A nanobody against a SAP domain-containing protein

The target is a SAP domain-containing protein from Dothideomycetes.

Target sequence: MAPTPSTTPSKTTNTTPKVPASSAASPGKEEIKDRLNRQENRTKAVNTNNIARVTNSQLTSADEKLQPLYSLKTNRPLDNFPPTAKNISRLSDIQLDAMLSGLEADRTGSKEQKVERLRMHLGLKPNPP

Starting nanobody, numbered sequentially rather than by an antibody scheme: QVQLVETGGGLVQPGGSLRLSCAASGFTFSENSAGWARQVPGKGLEWVSYIDVEGDSFYQDSVKGRFTISRDNAKSTVYLQMNSLKPEDTAVYYCATRFTYATDNDATASWGQGTQVTVSS

A model of the two together, with the target as the first chain:
């Protein structure tokens, strides 16, 4: 386990006696492990997305395949990720909101504002007016 | 084998309620988002609601405040509680999950066979 420096010395109680560790798989230990795993997943997704953004910034056509962004919640490609930039305008409000939520991005504003925000996260140039 | 089985559809009067269920099997449900789409007669599919792996839920504007999506990972089931139903909610409702990154220019998902909801007096 590669915990952050701020983790409590949760466990120290590995034996099964009256100490919480006997229940050995106590909910507290699992909760701490889950939080650390989510933090690691988030860091990996941020790094993946930075690389993807650089690659996507080099695209010159709306028909070229996008490098997918990853959800910061799961470290997996965003669900329903549009394959090309031209598909971005076809996303529903639900799909946009879910993608922006997975990127921990602002979800306020009009659909057009959300589309431009997604394009910025993808590394794409602003859509001309 | 992946299976999604919707239940809970039926005929109901305006203002009534229905609860749809979608039982999933053949994959790890808890690692997948899930959602409900509907096909209004003579129209294409539209997304109604979506719930992610952390339990965050999203709704189209026309159903906000009336519909509630929820999940029970222990039962591998996603639900749609539909209250204050209106005639315009009449549709075939499909459960969807296992959303993928599209490799051939289209996103894909696993879909159920649908359950009819009819709201009429």
């Amino acid at each position: 386990m590669a915990p952050t420096p701020s983790t409590t010395p949760s466990k120290t109680t590995n034996t099964t006696p009256k100490v919480p560790a006997s229940s050995a798989a106590s909910p507290g230990k699992e909760e701490i492990k889950d939080r650390l795993n989510r933090q690691e997943n988030r860091t990996k997704a941020v790094n993946t997305n930075n690389i993807a953004r650089v690659t996507n910034s080099q695209l010159t056509s709306a028909d070229e395949k996008l490098q997918p962004l990853y959800s910061l919640k799961t470290n997996r490609p965003l669900d329903n990720f549009p394959p090309t930039a031209k598909n971005i305008s076809r996303l529903s409000d639900i799909q946009l909101d879910a993608m922006l939520s997975g990127l921990e991005a602002d979800r306020t504003g009009s659909k057009e504002q959300k589309v431009e925000r997604l394009r910025m996260h993808l590394g794409l140039k602003p859509n001309p007016p | 084998q992946v299976q999604l089985v919707e239940t809970g559809g039926g005929l109901v009067q305006p203002g009534g309620s229905l609860r749809l269920s979608c039982a999933a099997s053949g994959f790890t449900f808890s690692e997948n988002s899930a959602g409900w789409a509907r096909q209004v007669p003579g129209k294409g599919l539209e997304w109604v609601s979506y719930i992610d792996v952390e339990g965050d839920s999203f709704y189209q504007d026309s159903v906000k405040g009336r519909f509630t999506i929820s999940r029970d990972n222990a039962k591998s089931t996603v639900y749609l509680q539909m209250n204050s139903l209106k005639p315009e909610d009449t549709a075939v409702y499909y459960c969807a999950t296992r959303f993928t990154y599209a490799t051939d220019n289209d996103a894909t998902a696993s879909w159920g066979q649908g359950t009819q909801v009819t709201v009429s007096s």

All structures and outcomes here are computed predictions, untested at the bench.

1. With the starting nanobody as the reference, this step combines D56G and F99Y. Asp56 in CDR2 forms a salt bridge with target Lys73, and Phe99 in CDR3 rests against target Asp79. The pair is predicted to be strongly deleterious. No reliable pose emerges, so the cause could be the lost charge pair, the added hydroxyl or both.

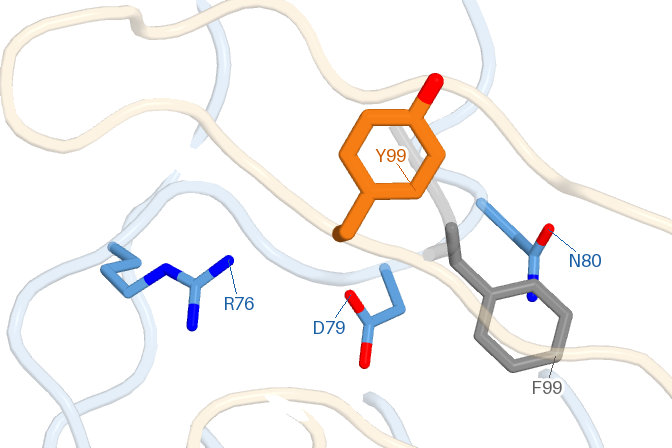
F99Y is overlaid on the reference pose, with the old side chain gray, the new one orange and target Arg76, Asp79 and Asn80 blue. Throughout, dashed lines are the polar contacts of just the one model drawn; only those that persist from model to model count as bonds in the text.

2. Next come F58W and N105V. Phe58 in CDR2 lies against target Asp97, Ala98, Ser101 and Arg107, while Asn105 in CDR3 has no stable partner on the target. The predicted effect is strongly deleterious, and the nanobody cannot be placed with confidence. An indole may be too bulky for the phenyl ring's site, though N105V could also be responsible.

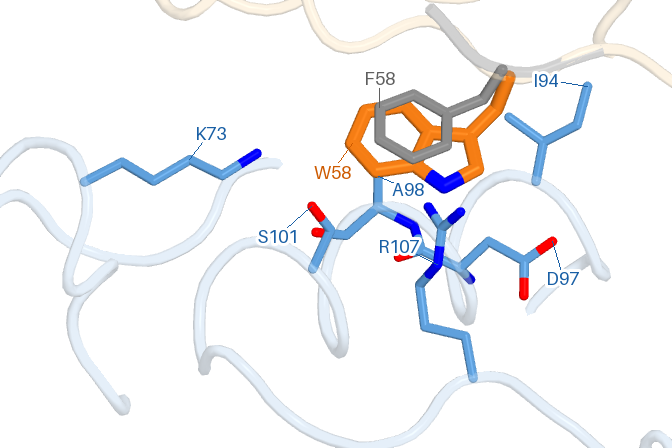
F58W is overlaid on the reference pose near target Asp97, Ala98, Ser101 and Arg107.

3. D52E lengthens a CDR2 side chain that forms a salt bridge with target Lys73. This replacement is predicted to be deleterious. Glu52 keeps the bridge, so the contacts do not explain the result; perhaps the longer, more flexible chain is costlier to hold in place.

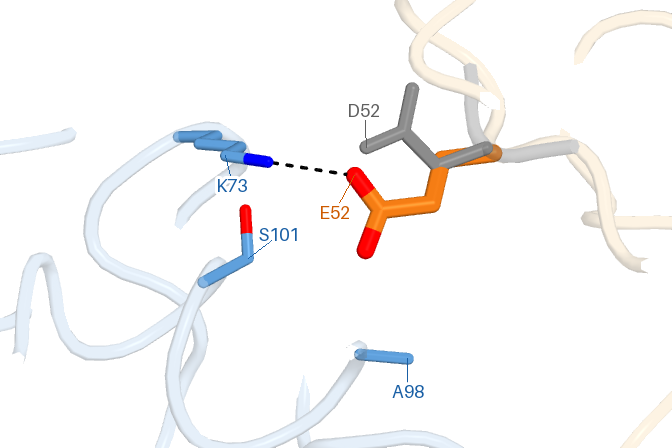
D52E is shown with target Lys73, Ala98 and Ser101.

4. T108G removes a CDR3 side chain that has no lasting contact with the target. It is predicted to be beneficial, and the variant becomes the reference. Gly108 makes no lasting contact either, but binder Val53 now meets target Thr74, and the backbone of binder Ala107 hydrogen-bonds to target Asn80. Exchanging a β-branched residue for glycine probably lets the loop settle differently.

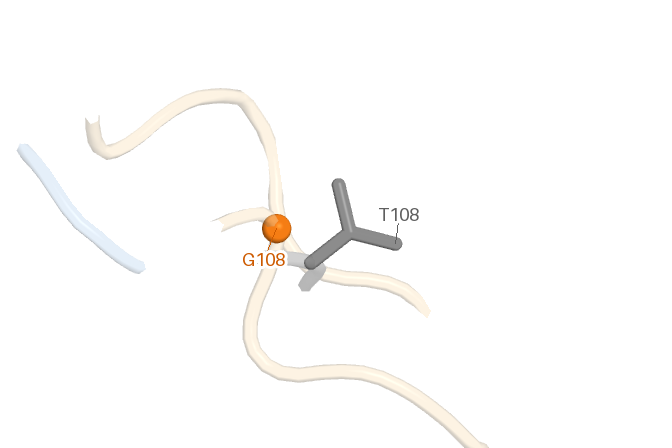
T108G is shown with no target residue near enough to draw.

5. Y50F takes the hydroxyl from CDR2 Tyr50, which hydrogen-bonds to target Asp79 and lies against both it and target Ala98. The change is predicted to be deleterious. Phe50 preserves the packing but cannot make the hydrogen bond, which suggests that the target carboxylate needs a donor here.

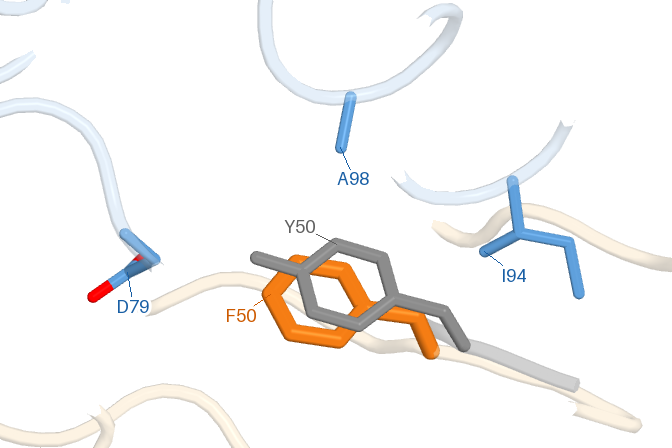
Y50F appears beside target Asp79, Ile94 and Ala98.

6. T100A and Y101L alter neighbors in CDR3. Thr100 shares a main-chain hydrogen bond with target Asn80, and Tyr101 leans on target Pro68 and Phe81. Together they are predicted to be deleterious. The nanobody shifts, its Ala100 and Leu101 only graze target Asn80 and Phe81 respectively, and its Ala107 loses the bond to target Asn80. Leucine may be a poor substitute for a broad, flat ring, but neither replacement is tested alone.

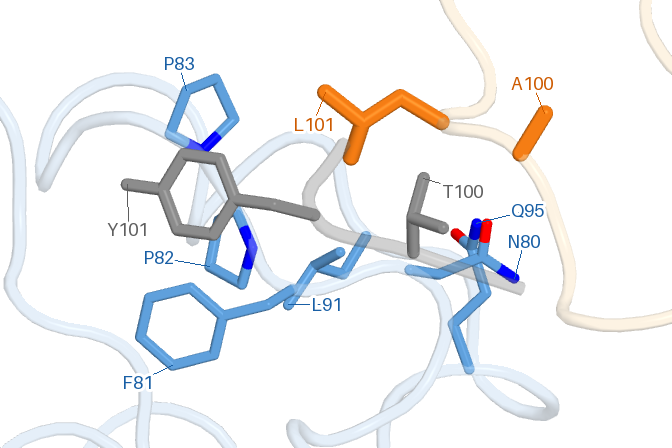
T100A and Y101L are shown near target Asn80, Phe81 and Pro82, with the reference overlaid on the new pose.

7. This step pairs Y59L with T100N. Tyr59 in CDR2 just brushes target Ile94, and Thr100 has its main-chain bond to target Asn80. The combination is predicted to be strongly deleterious. Leu59 still brushes Ile94, but Asn100 disengages and the pose moves, separating binder Val53, Gln60 and Tyr101 from target Thr74, Ile94 and Pro68. Since any of these side chains could in principle support a main-chain bond, altered loop conformation is a plausible cause.

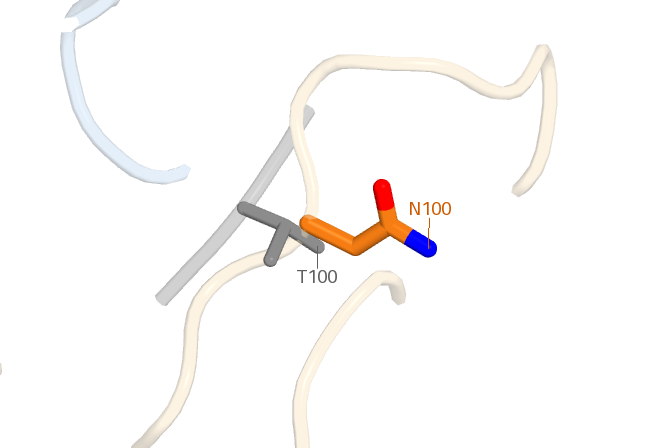
T100N is shown without target residues, none being within drawing range.

8. D52G and Y59R both fall in CDR2, where Asp52 pairs with target Lys73 and Tyr59 skims target Ile94. The prediction is strongly deleterious. Gly52 and Arg59 make only glancing contact with target Asp79 and Arg107. As the nanobody moves, its Ser33, Val53 and Glu54 trade target Asp79, Thr74 and Lys73 for Asn80, Asp79 and Arg76. The lost salt bridge may have fixed the loop's register, although the new arginine could contribute.

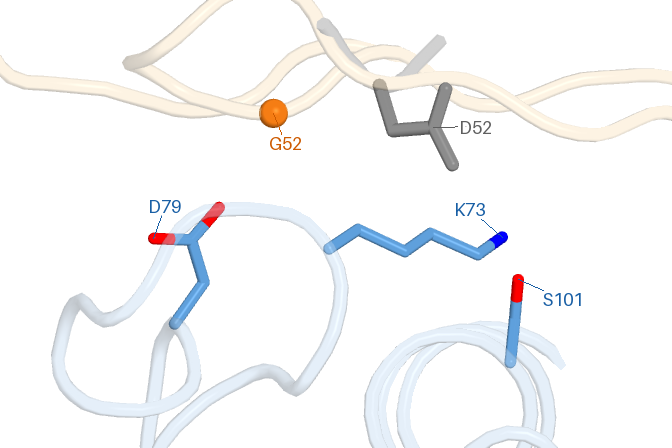
D52G is drawn with target Lys73, Asp79 and Ser101.

9. E31P is combined with Y59G. The backbone of CDR1 Glu31 hydrogen-bonds to target Arg76, while Tyr59 lightly touches target Ile94. These replacements are predicted to be strongly deleterious. Gly59 keeps a marginal contact, but Pro31 leaves the target, the pose changes, and binder Ala102 and Ala107 release target Asn80. Proline restricts a backbone and glycine loosens it, so either might distort its loop.

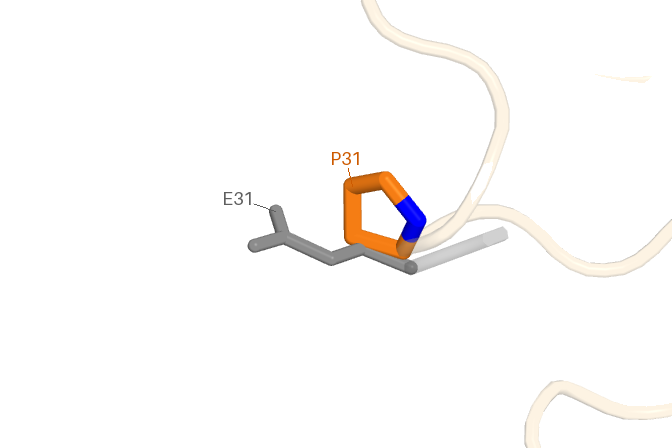
E31P is shown with no target residue close enough to include.

10. F58E alone puts a carboxylate in place of the ring that covers target Asp97, Ala98, Ser101 and Arg107. It is predicted to be strongly deleterious, leaving no dependable pose. Glutamate probably sacrifices the ring's packing and is repelled by Asp97, costs that the nearby arginine does not appear to offset.

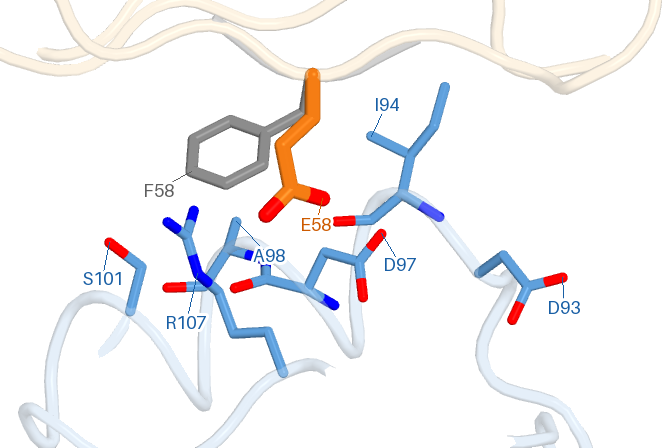
F58E is overlaid on the reference pose beside target Asp97, Ala98, Ser101 and Arg107.

11. In CDR3, F99K replaces the ring against target Asp79, and A107T enlarges a residue whose backbone bonds to target Asn80. The step is predicted to be strongly deleterious, and the complex is poorly defined. Lysine could in principle pair with Asp79, but aromatic packing may matter more, or Thr107 may crowd the loop.

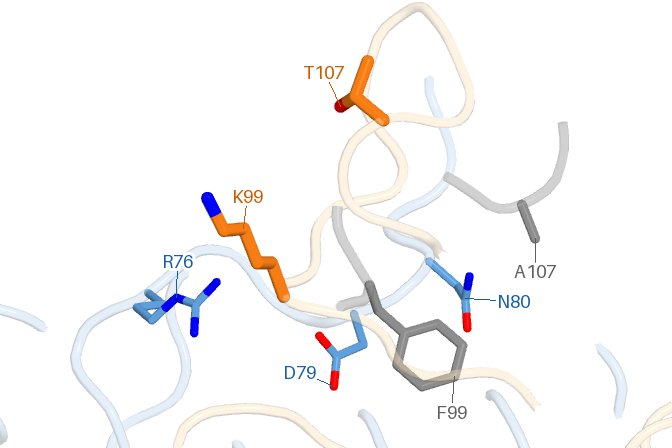
F99K and A107T are overlaid on the reference pose with target Arg76, Asp79 and Asn80.

12. F58E now comes with Y59R, changing the ring on the target patch around Ala98 and the tyrosine at the edge of target Ile94. This too is predicted to be strongly deleterious, with no trustworthy placement. An adjacent positive charge apparently cannot compensate for glutamate at binder position 58.

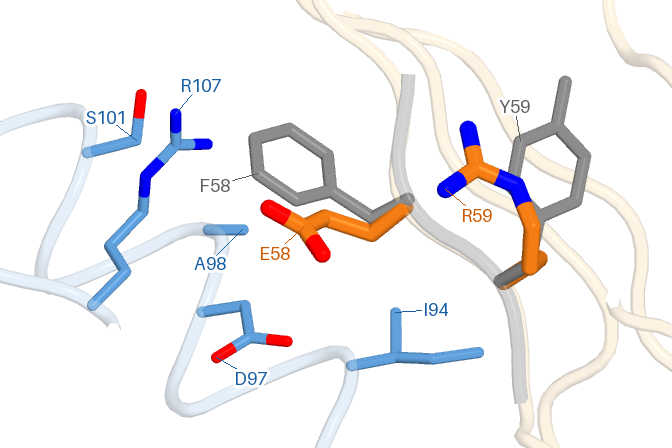
F58E and Y59R are overlaid on the reference pose near target Ile94, Asp97, Ala98 and Arg107.

13. Y101F and A107G each trim a CDR3 side chain. Tyr101 contacts target Pro68 and Phe81, and the Ala107 backbone bonds to target Asn80. The pair is predicted to be beneficial and joins T108G in the reference. Phe101 now nestles among target Asn80, Phe81, Pro82, Pro83, Asn87, Arg90 and Leu91. Gly107 has no stable contact, and target Asn80 also loses its packing with binder Ala102 and its backbone-to-backbone bond with binder Thr100. Binder Asp61 is no longer close to the like charge of target Asp93. Without its hydroxyl, the ring probably fits this largely nonpolar site better, though the added glycine may help it get there.

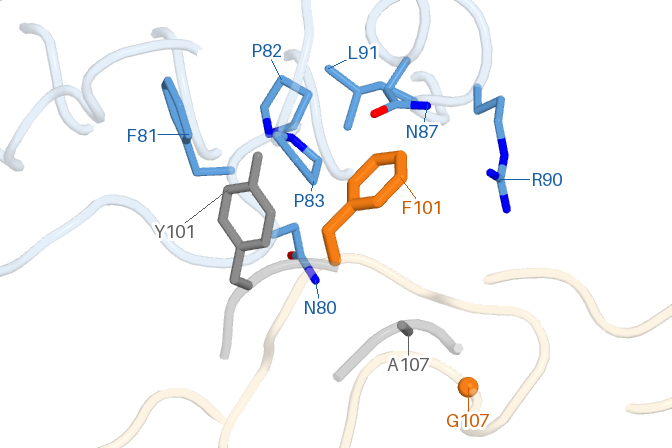
Y101F and A107G are shown with target Asn80, Phe81, Pro82, Pro83, Arg90 and Leu91, with the earlier binder overlaid on the new pose.

14. F99R and T100E introduce opposite charges into CDR3. Phe99 sits on target Asp79, and Thr100 in this reference still uses its backbone to hydrogen-bond to target Asn80. A strongly deleterious effect is predicted, and no convincing pose is found. As in step 11, a cation seems unable to stand in for the ring, although Glu100 might also be repelled by target Asp79.

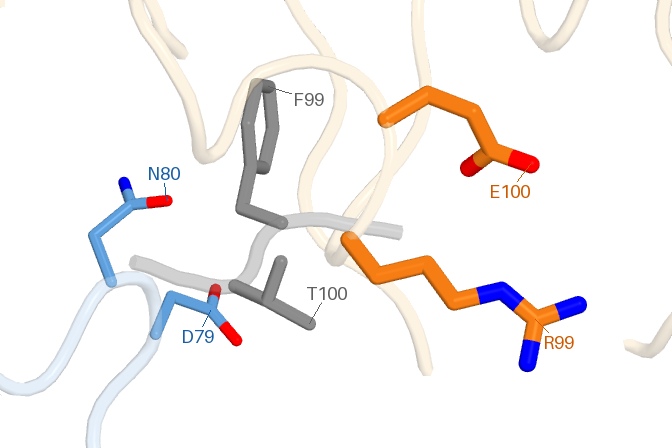
F99R and T100E are drawn with target Asp79 and Asn80.

15. V53Q is paired with R98H. Val53 in CDR2 touches target Thr74, whereas Arg98 in CDR3 has no persistent target contact. The replacements are predicted to be beneficial, and both enter the reference. Gln53 stays against Thr74, and His98 remains without a steady partner. Binder Phe99 gains a backbone-to-backbone hydrogen bond with target Asn80, while binder Phe101 stops packing against that residue. An indirect adjustment of CDR3 is plausible, but neither replacement can be credited alone.

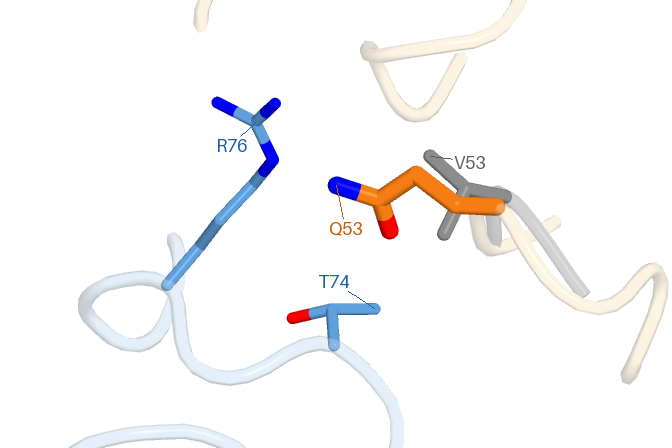
V53Q appears beside target Thr74 and Arg76.

16. F58E and Y59D place adjacent acids in CDR2, where Phe58 covers target Asp97, Ala98, Ser101 and Arg107 and Tyr59 grazes target Ile94. The result is predicted to be strongly deleterious, and the nanobody's position is uncertain. Lost aromatic packing and added negative charge near an acidic target helix are the likely reasons.

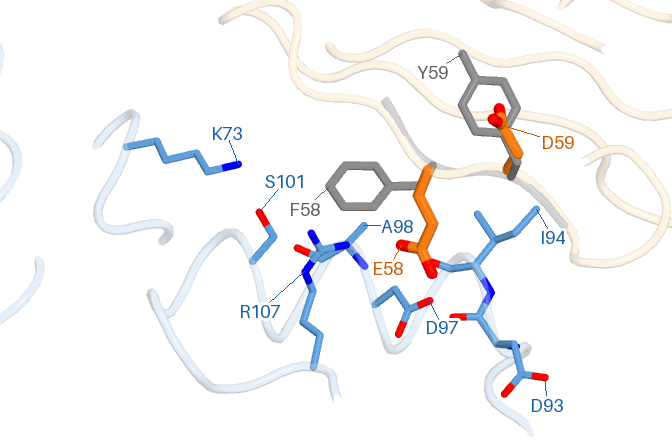
F58E and Y59D are overlaid on the reference pose near target Asp93, Ile94, Asp97, Ala98 and Arg107.

The best design is the reference from step 15. It carries V53Q, R98H, Y101F, A107G and T108G, which together are predicted to be strongly beneficial relative to the start, and its interface is modelled with confidence.

Final sequence: QVQLVETGGGLVQPGGSLRLSCAASGFTFSENSAGWARQVPGKGLEWVSYIDQEGDSFYQDSVKGRFTISRDNAKSTVYLQMNSLKPEDTAVYYCATHFTFATDNDGGASWGQGTQVTVSS

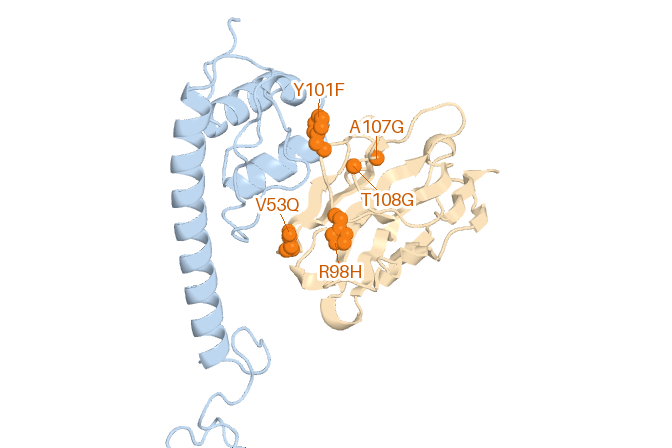
The whole final complex is shown with the target pale blue, the binder pale orange and side chains that differ from the start as orange spheres.

The predictions favor a binder that brings aromatic rings to this target: Phe58 on the patch formed by target Asp97, Ala98, Ser101 and Arg107, Phe99 against target Asp79, and Phe101 among target Phe81, Pro82, Pro83, Asn87, Arg90 and Leu91. Polar contacts complete the interface. Target Lys73 pairs with binder Asp52 and Asp56, with the shorter acid preferred at 52, and target Arg76 pairs with binder Glu31. Target Asp79 accepts hydrogen bonds from binder Ser33 and Tyr50, where the tyrosine hydroxyl is worth keeping, and target Asn80 engages the CDR3 backbone.

The predictions also favor glycine at binder position 108, probably for its effect on loop shape, while Gln53, His98, Phe101 and Gly107 are supported only as members of pairs. They argue most directly against an acid at binder position 58. On the weaker evidence of paired replacements, they also discourage removing the binder's acids at 52 and 56, changing its Tyr59, Phe99 or Thr100, and placing proline at 31 or leucine at 101.